The target is 2-dehydro-3-deoxyphosphooctonate aldolase from Flavobacteriaceae: MNPAENYIWEACEPYRGIMVQLQLLIHREIPSAELRFKYRLPFYYVDNRPFCYMNQSRDYVDLGFARAAHLTRHLDKMESKGRKHMRSLRYRSAEEIDAAILSDVLREAYSVRFRPLRKKG

The starting design is a minibinder of 91 residues: MTLEEVEKKQKEIRKIVVAIEDSDDKHTELVKKLYEIVEKIIPIVSKMLDEIKEKMKKENTEERKEEHFKIQGAMISSTVIHLSLMELLEQ

Predicted starting complex, target first:
């Protein structure tokens, strides 16, 4: 089992179920996304660049987006905590995963994946 | 290096990264220096994670769970900063 899958397998419920569902939805939306293990986390790469990661915290799973500066959709649903260029979707149960919102955020993140960090949109 | 020292340095670096991201100047040499510092911090935090996990295997107290959570937070902070610096170097 690769380290990223081991991370997910070792998690307790409901967090394992959340991460498995996120894997399925990410793969469906972005079939080319590659799951690696980086920074001690399951980390998705698209076009050999960091794209998003899963972090199991005490009470939730975060799906963090590496290149969030250009995201505009569903910002009211995302955590930023004073970060300009990192945003996350936070889930406490699999039932909280809104597939339509997740799909929209994944699609937008994919569409802007090559935009420079510092250039105005 | 202690976790407290890591957290203080991460806070300092984050402020600088935000300022660079808002600037028209690339500050390439400063970005390279910060990147190197974060590269050194990451294995330190990773070792702290290994150490607290070993303690938790022996006895998983509430105090150890809380420490694990704090170290995990430091790893996330390092990740975010490292990704931002990588992006700035690509520009």
């Amino acid at each position: 089992m690769n380290p990223a899958e081991n991370y997910i397998w070792e998690a307790c419920e409901p967090y394992r179920g959340i991460m498995v569902q996120l894997q399925l939805l990410i793969h469906r939306e972005i079939p080319s996304a590659e799951l690696r293990f980086k920074y001690r986390l399951p980390f998705y790469y698209v076009d050999n660049r960091p794209f998003c990661y899963m972090n199991q915290s005490r009470d939730y799973v975060d799906l963090g987006f590496a290149r969030a500066a250009h995201l505009t959709r569903h910002l009211d649903k995302m955590e930023s905590k004073g970060r300009k260029h990192m945003r996350s979707l936070r889930y406490r149960s699999a039932e909280e995963i809104d597939a339509a919102i997740l799909s929209d955020v994944l699609r937008e993140a994919y569409s802007v994946r090559f935009r420079p960090l510092r250039k105005k949109g | 290096m202690t976790l407290e020292e890591v957290e203080k340095k991460q806070k300092e670096i984050r402020k600088i990264v935000v300022a660079i991201e808002d600037s028209d100047d690339k500050h390439t040499e400063l970005v390279k220096k910060l990147y190197e510092i974060v590269e050194k911090i990451i294995p330190i935090v990773s070792k702290m994670l290994d150490e607290i996990k070993e303690k938790m295997k022996k006895e998983n107290t509430e105090e150890r769970k809380e420490e694990h959570f704090k170290i995990q937070g430091a790893m996330i902070s390092s990740t975010v900063i490292h990704l931002s610096l990588m992006e700035l170097l690509e520009q």

The site combines strands and loops. The target offers an aromatic and hydrophobic patch around Y39, F43 and P50, polar groups at N55 and Q56, and arginines including R40, R58, R67 and R83. The binder lays helix 3 across this surface, while helix 2 meets target Y39 and R40, and helix 1 approaches target K84 and H85.

Every structure and binding effect here is a computer prediction, with nothing measured. Each round edits the parent sequence, the best binder so far, which at first is the starting design.

We begin on helix 3, where V80 rests against target R83 and M86, and E87 pairs with target R67 and touches L117. Do V80E and E87D together strengthen the binder's hold? No, predicted binding stays roughly where it was. E80 forms a salt bridge with target R83, while the shorter D87 keeps its bridge but loses target L117. Gain and loss may cancel, or both may be small.

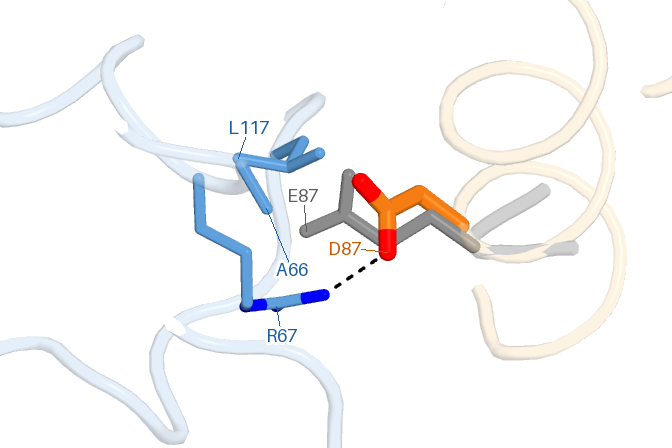
E87D beside target A66, R67 and L117, with the old side chain gray, the new one orange and target residues blue. In every panel, a dashed line is a polar contact in that particular model; the discussion ignores those that don't recur across predictions.

On helix 1, D22 forms a salt bridge with target K84, and on helix 2, I42 leans on target Y39. Do D22S and I42E favour binding or disfavour it? They disfavour it, by prediction. S22 has no lasting partner, and E42 still lies against the tyrosine. Either the missing bridge or a carboxylate in a formerly hydrophobic contact could be responsible.

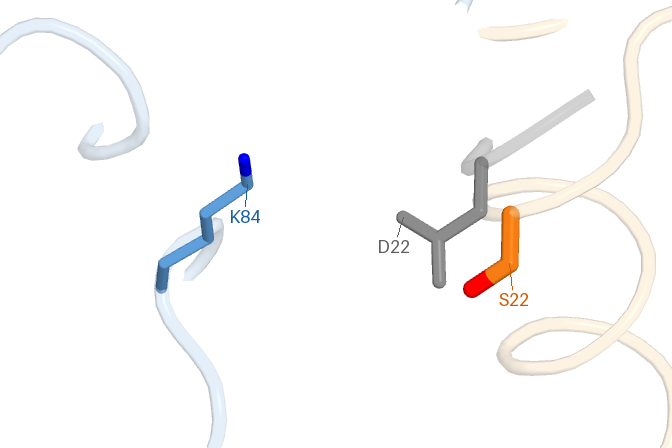
D22S, shown with target K84.

Next, D22N alters that same partner of target K84, while Q72N shortens a helix 3 side chain that hydrogen-bonds to target N55 and the backbone of Q56. What happens to predicted affinity? It rises, and both edits enter the parent sequence. N22 makes no steady contact, and N72 keeps only the bond to target N55. Farther along, binder S84, E87 and L88 now meet target H85. The helix may be settling more comfortably, but neither edit can take the credit alone.

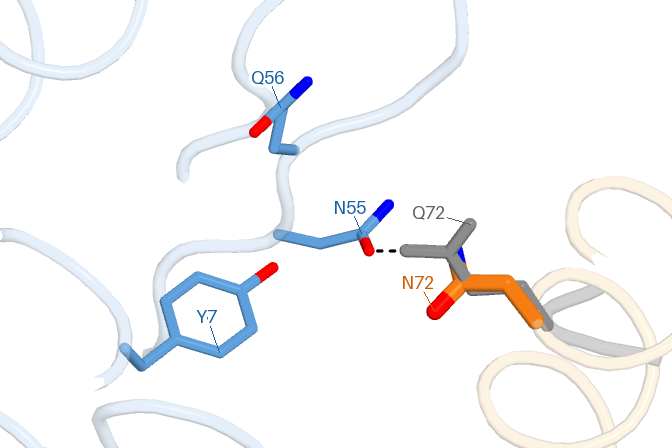
Q72N, shown with target Y7, N55 and Q56.

The backbone of binder loop residue S23 hydrogen-bonds to target R118, and E66 on helix 3 pairs with target R58. Which should bind more tightly, a variant with S23A and E66D, or the parent sequence? Neither; they look equivalent in the prediction. Both interactions survive, although some contact with target R83 and H85 goes. A backbone bond needs no serine hydroxyl, and aspartate apparently reaches the arginine well enough.

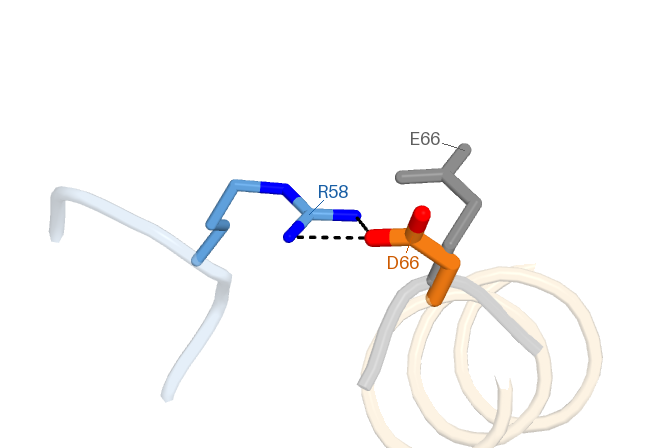
E66D beside target R58.

On helix 2, S46 hydrogen-bonds to target R40 through both backbone and side chain. Does S46D tighten the hold on the target? No, predicted binding gets weaker. D46 keeps the backbone bond and forms a salt bridge with the arginine, so the contacts alone do not explain the loss. Perhaps, with binder D50 already paired to that arginine, another acid cannot repay the cost of shedding its water.

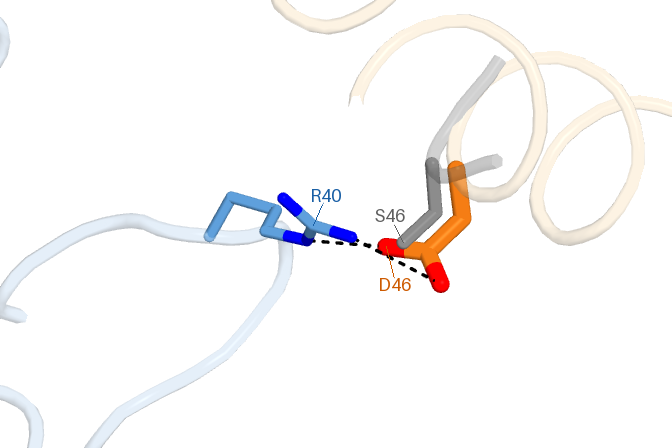
S46D beside target R40.

D25, in a binder loop, only grazes target R118. Does D25F help binding or hinder it? Neither, the prediction suggests. F25 hydrogen-bonds to that arginine through its backbone, and binder Q91 also gains a bond to it, while E87 and L88 lose contacts with target H85. The ring itself seems to find nothing useful to cover.

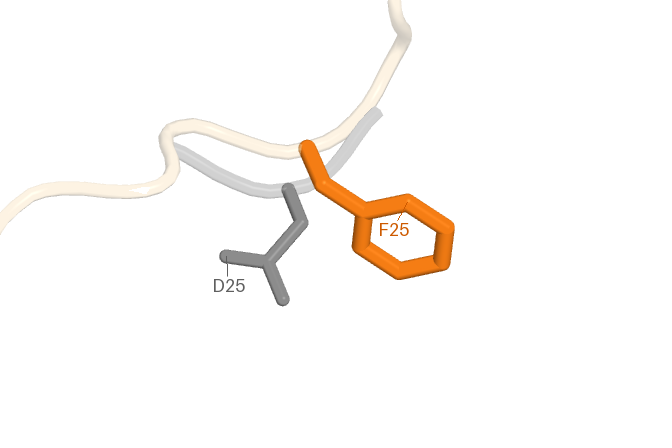
D25F, with no target residue near enough to be drawn.

This round returns to S23 and its backbone bond to target R118. How does predicted affinity respond to S23D? It holds steady. D23 makes the same backbone bond and adds no salt bridge. Together with the earlier alanine, this suggests that the side chain here matters little.

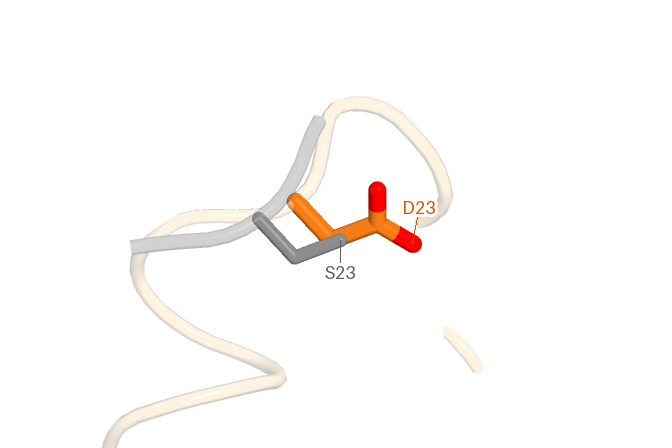
S23D, with no target residue within drawing range.

On helix 3, F69 lies against target R58, and N72 hydrogen-bonds to target N55. Does the parent sequence bind more tightly, or a variant carrying F69D and N72S? The parent sequence does, by a wide predicted margin. D69 hydrogen-bonds to target S57 and the backbone of R58, and S72 still reaches target N55, but the binder shifts position. Losing a broad ring against the arginine is a plausible cause, though the serine may share the blame.

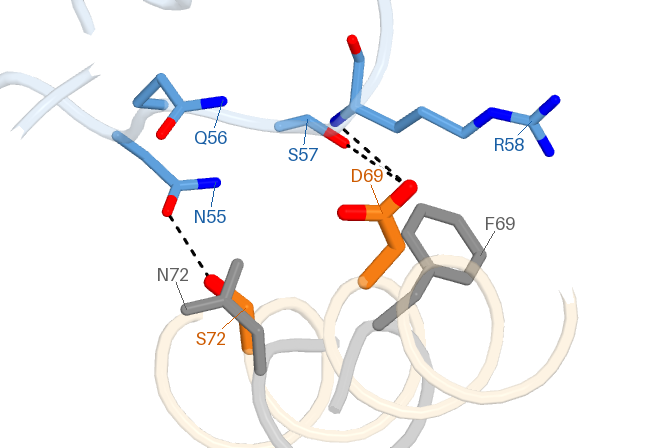
F69D and N72S among target N55, Q56, S57 and R58.

E66K reverses the charge of the residue that bridges to target R58. Does it strengthen the binder's grip? No, modelled binding weakens. K66 finds no stable partner, and binder E87 and L88 lose contacts with target H85. Since aspartate is tolerated here, negative charge probably matters more than exact length.

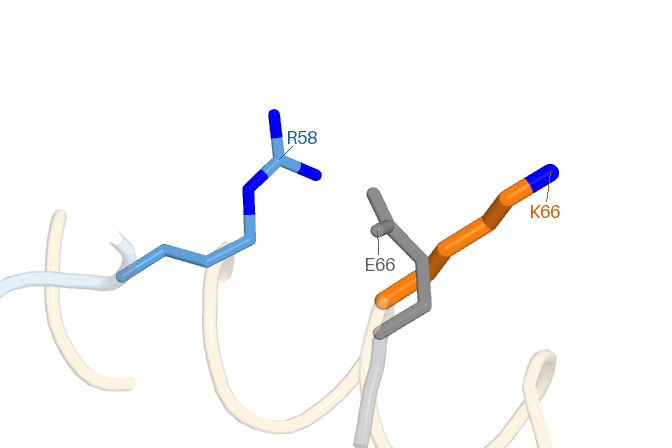
E66K beside target R58.

Binder loop residue D24 just brushes target R118, while H82 on helix 3 both rests on target Y39 and hydrogen-bonds to it. Do D24Q and H82T favour binding or disfavour it? Neither, as far as the prediction shows. Q24 has no settled contact, and T82 touches the tyrosine without the bond. Binder T79, L83 and M86 gain packing against target F43, A66 and P50 respectively, which may offset that loss and the lost contacts with target H85.

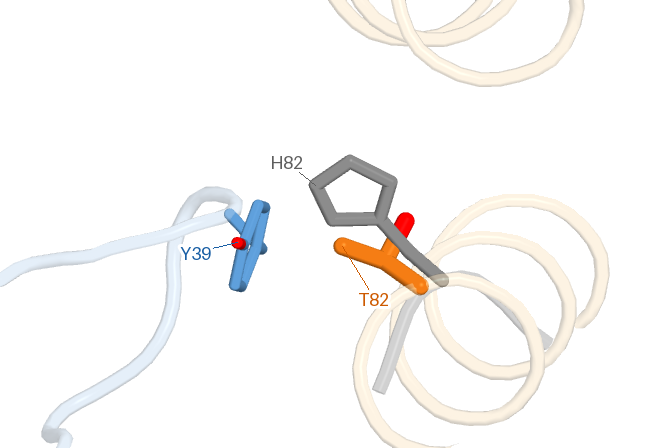
H82T beside target Y39.

Now H82Y enlarges that neighbour of target Y39, and E90Q neutralises a helix 3 residue paired with target R67. Which is expected to bind more tightly, this variant or the parent sequence? The parent sequence, by far. Y82 touches target Y39 without a hydrogen bond, and Q90 disengages. The threonine variant loses the same bond without evident harm, so the larger ring or the missing salt bridge is a likelier cause, though this round cannot separate them.

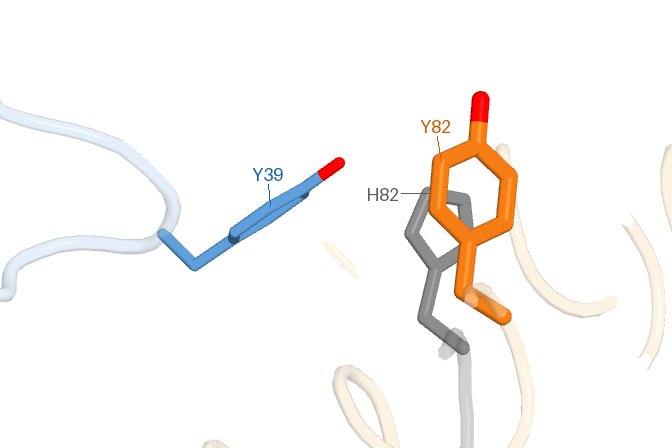
H82Y beside target Y39.

At the binder's C terminus, Q91 touches target L117 and hydrogen-bonds to the backbone of target R118. What does Q91D do to predicted affinity? It leaves it about level. D91 keeps the backbone bond and adds packing and a salt bridge with that arginine. A bridge at a mobile chain end, in competition with water, may be worth little.

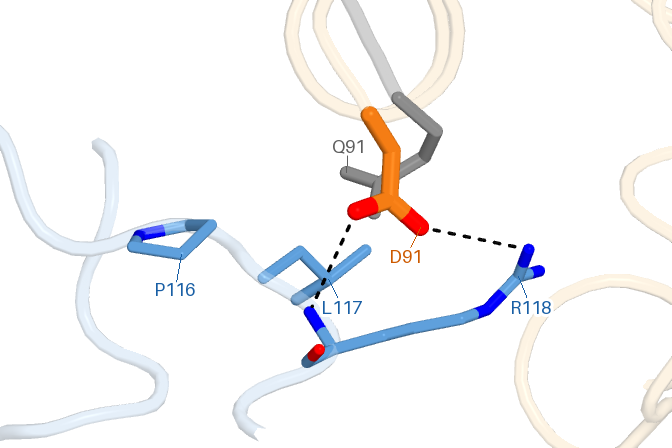
Q91D, shown with target P116, L117 and R118.

In the parent sequence, E87 sits among target R67, H85 and L117, hydrogen-bonding to the histidine. Does E87K make the binder hold on more firmly? No, computed binding gets weaker. K87 bonds to the target backbone at A66 and H85, but neighbouring binder residues lose packing against target H85 and M86. The lysine also lies against target R67, where like charges probably repel.

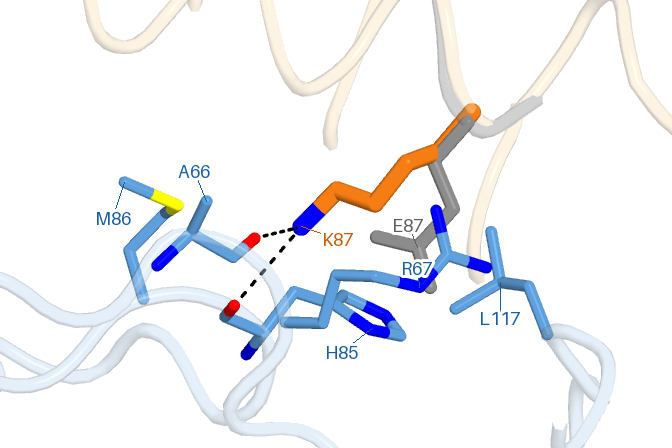
E87K among target A66, R67, H85, M86 and L117.

Back on helix 2, L49 presses against target R40. Does L49E work for binding or against it? Strongly against it, in the prediction. E49 still touches the arginine and forms a salt bridge with it, but the backbone bond from binder S46 disappears, as does packing between binder I76 and target L41. Arginine has a hydrocarbon stem as well as a charged tip, and this position seems better suited to covering it with nonpolar surface.

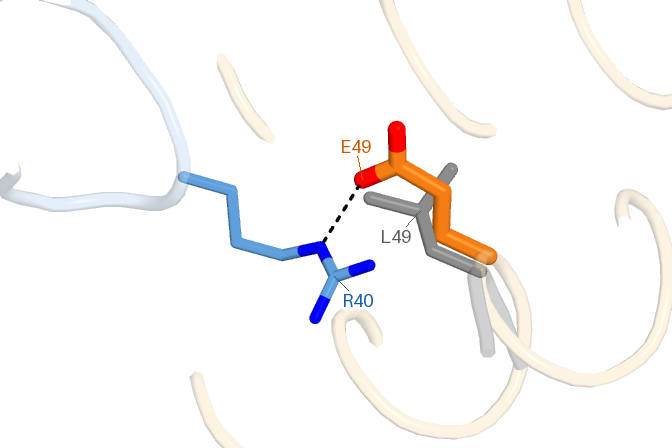
L49E beside target R40.

T79, on helix 3, touches target Y39. Set T79M against the parent sequence: which binds more tightly? The T79M variant is predicted to, and it becomes the parent sequence. M79 reaches target F43 and Y53 as well as Y39, and a long, flexible, nonpolar side chain probably fills this aromatic patch better than threonine. The binder also shifts, with E21 leaving target H85 for a salt bridge with target R118, and E87 meeting target P116.

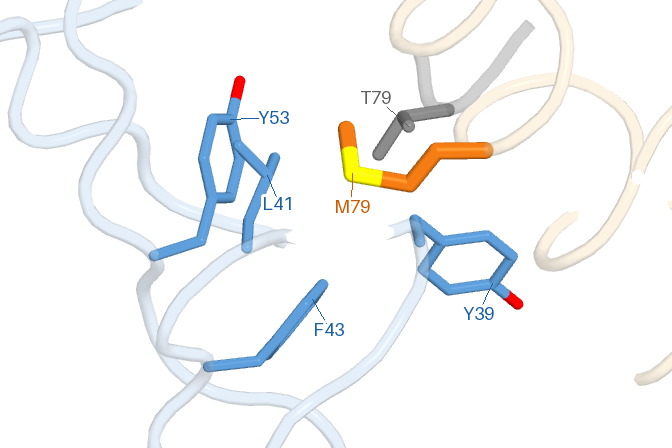
T79M among target Y39, L41, F43 and Y53.

One helical turn along, L83 rests on target Y39 and P50. Where does predicted affinity go with L83M? It stays about the same. M83 keeps both partners and also reaches target F43. With binder M79 already against that ring, further coverage may have little to add.

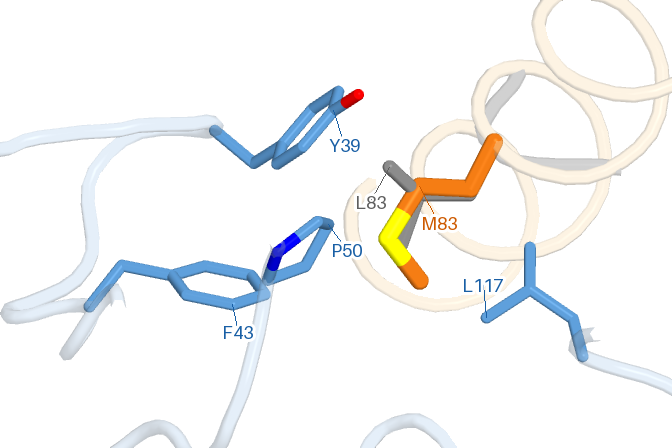
L83M among target Y39, F43, P50 and L117.

L49 on helix 2 lies against target R40, and L88 on helix 3 against target R118. Do L49Y and L88W strengthen the hold? No, predicted binding is much as before. Each ring keeps its arginine partner. Binder V17 and S84 gain contact with target R118 while S46 loses its contacts with target R40, possibly an even trade. Tyrosine, unlike glutamate, may supply the nonpolar surface that position 49 seems to need.

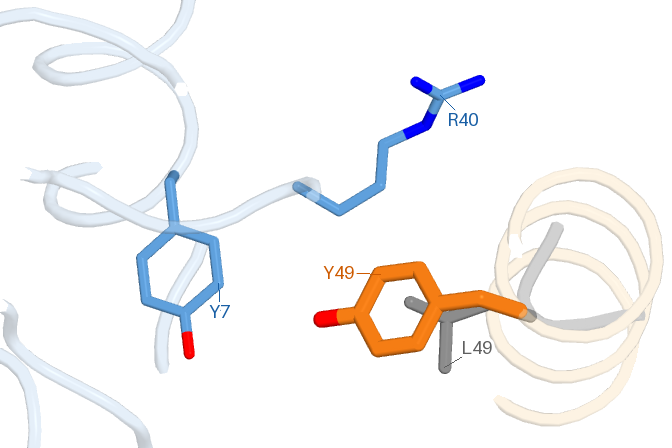
L49Y, shown with target Y7 and R40.

S46 nestles against target R40 and hydrogen-bonds to it, while N72 bonds to target N55. Do S46E and N72Q favour binding or disfavour it? They are predicted to disfavour it. E46 exchanges the serine's hydrogen bonds for a salt bridge, Q72 regains the backbone of target Q56, and binder E21 loses target R118. The result fits both the earlier setback with an acid at 46 and the earlier gain that included N72, so either edit may contribute.

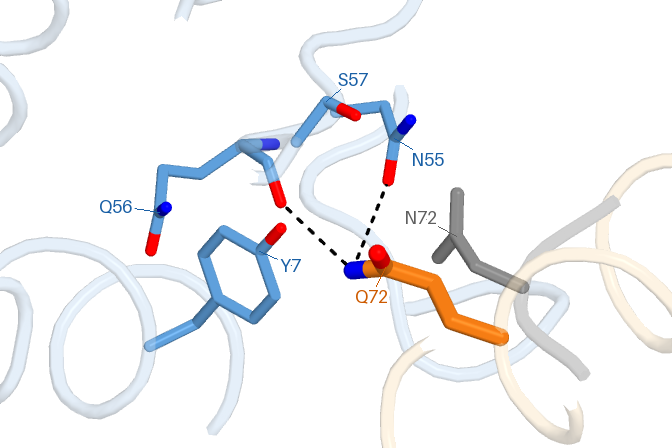
N72Q among target Y7, N55, Q56 and S57.

The best design of the series carries D22N, Q72N and T79M, has a confidently modelled interface, and ranks far above the start in predicted binding: MTLEEVEKKQKEIRKIVVAIENSDDKHTELVKKLYEIVEKIIPIVSKMLDEIKEKMKKENTEERKEEHFKINGAMISSMVIHLSLMELLEQ

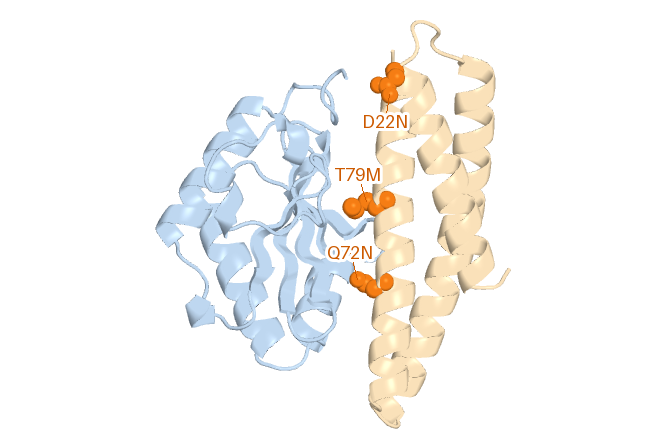
The whole final complex, with the target pale blue, the binder pale orange and the side chains that differ from the start as orange spheres.

What, then, does this target want from a binder? The predictions favour a helix 3 with a largely nonpolar face against the aromatic patch. The clearest evidence is for methionine at binder position 79, reaching target Y39, F43 and Y53, with binder I42, M75, H82 and L83 also gathered around target Y39. Beside this core, they favour keeping F69 and an acid at 66 against target R58, and asparagine at 72 facing target N55, although the evidence for 69 and 72 comes only from paired edits.

At target R40, the predictions favour a small, neutral serine at binder position 46 and leucine at 49, where tyrosine also seems tolerated, alongside the existing salt bridge from D50. Binder positions 23 to 25 and 91 appear largely indifferent to the edits tried.

The predictions argue against lysine at 66 or 87, acids at 46 or 49, and the combinations of D22S with I42E, F69D with N72S, and H82Y with E90Q. Although this site is rich in arginine, no variant that adds an acid improves predicted binding, so before placing a new salt bridge, consider what packing or hydrogen bond it would displace.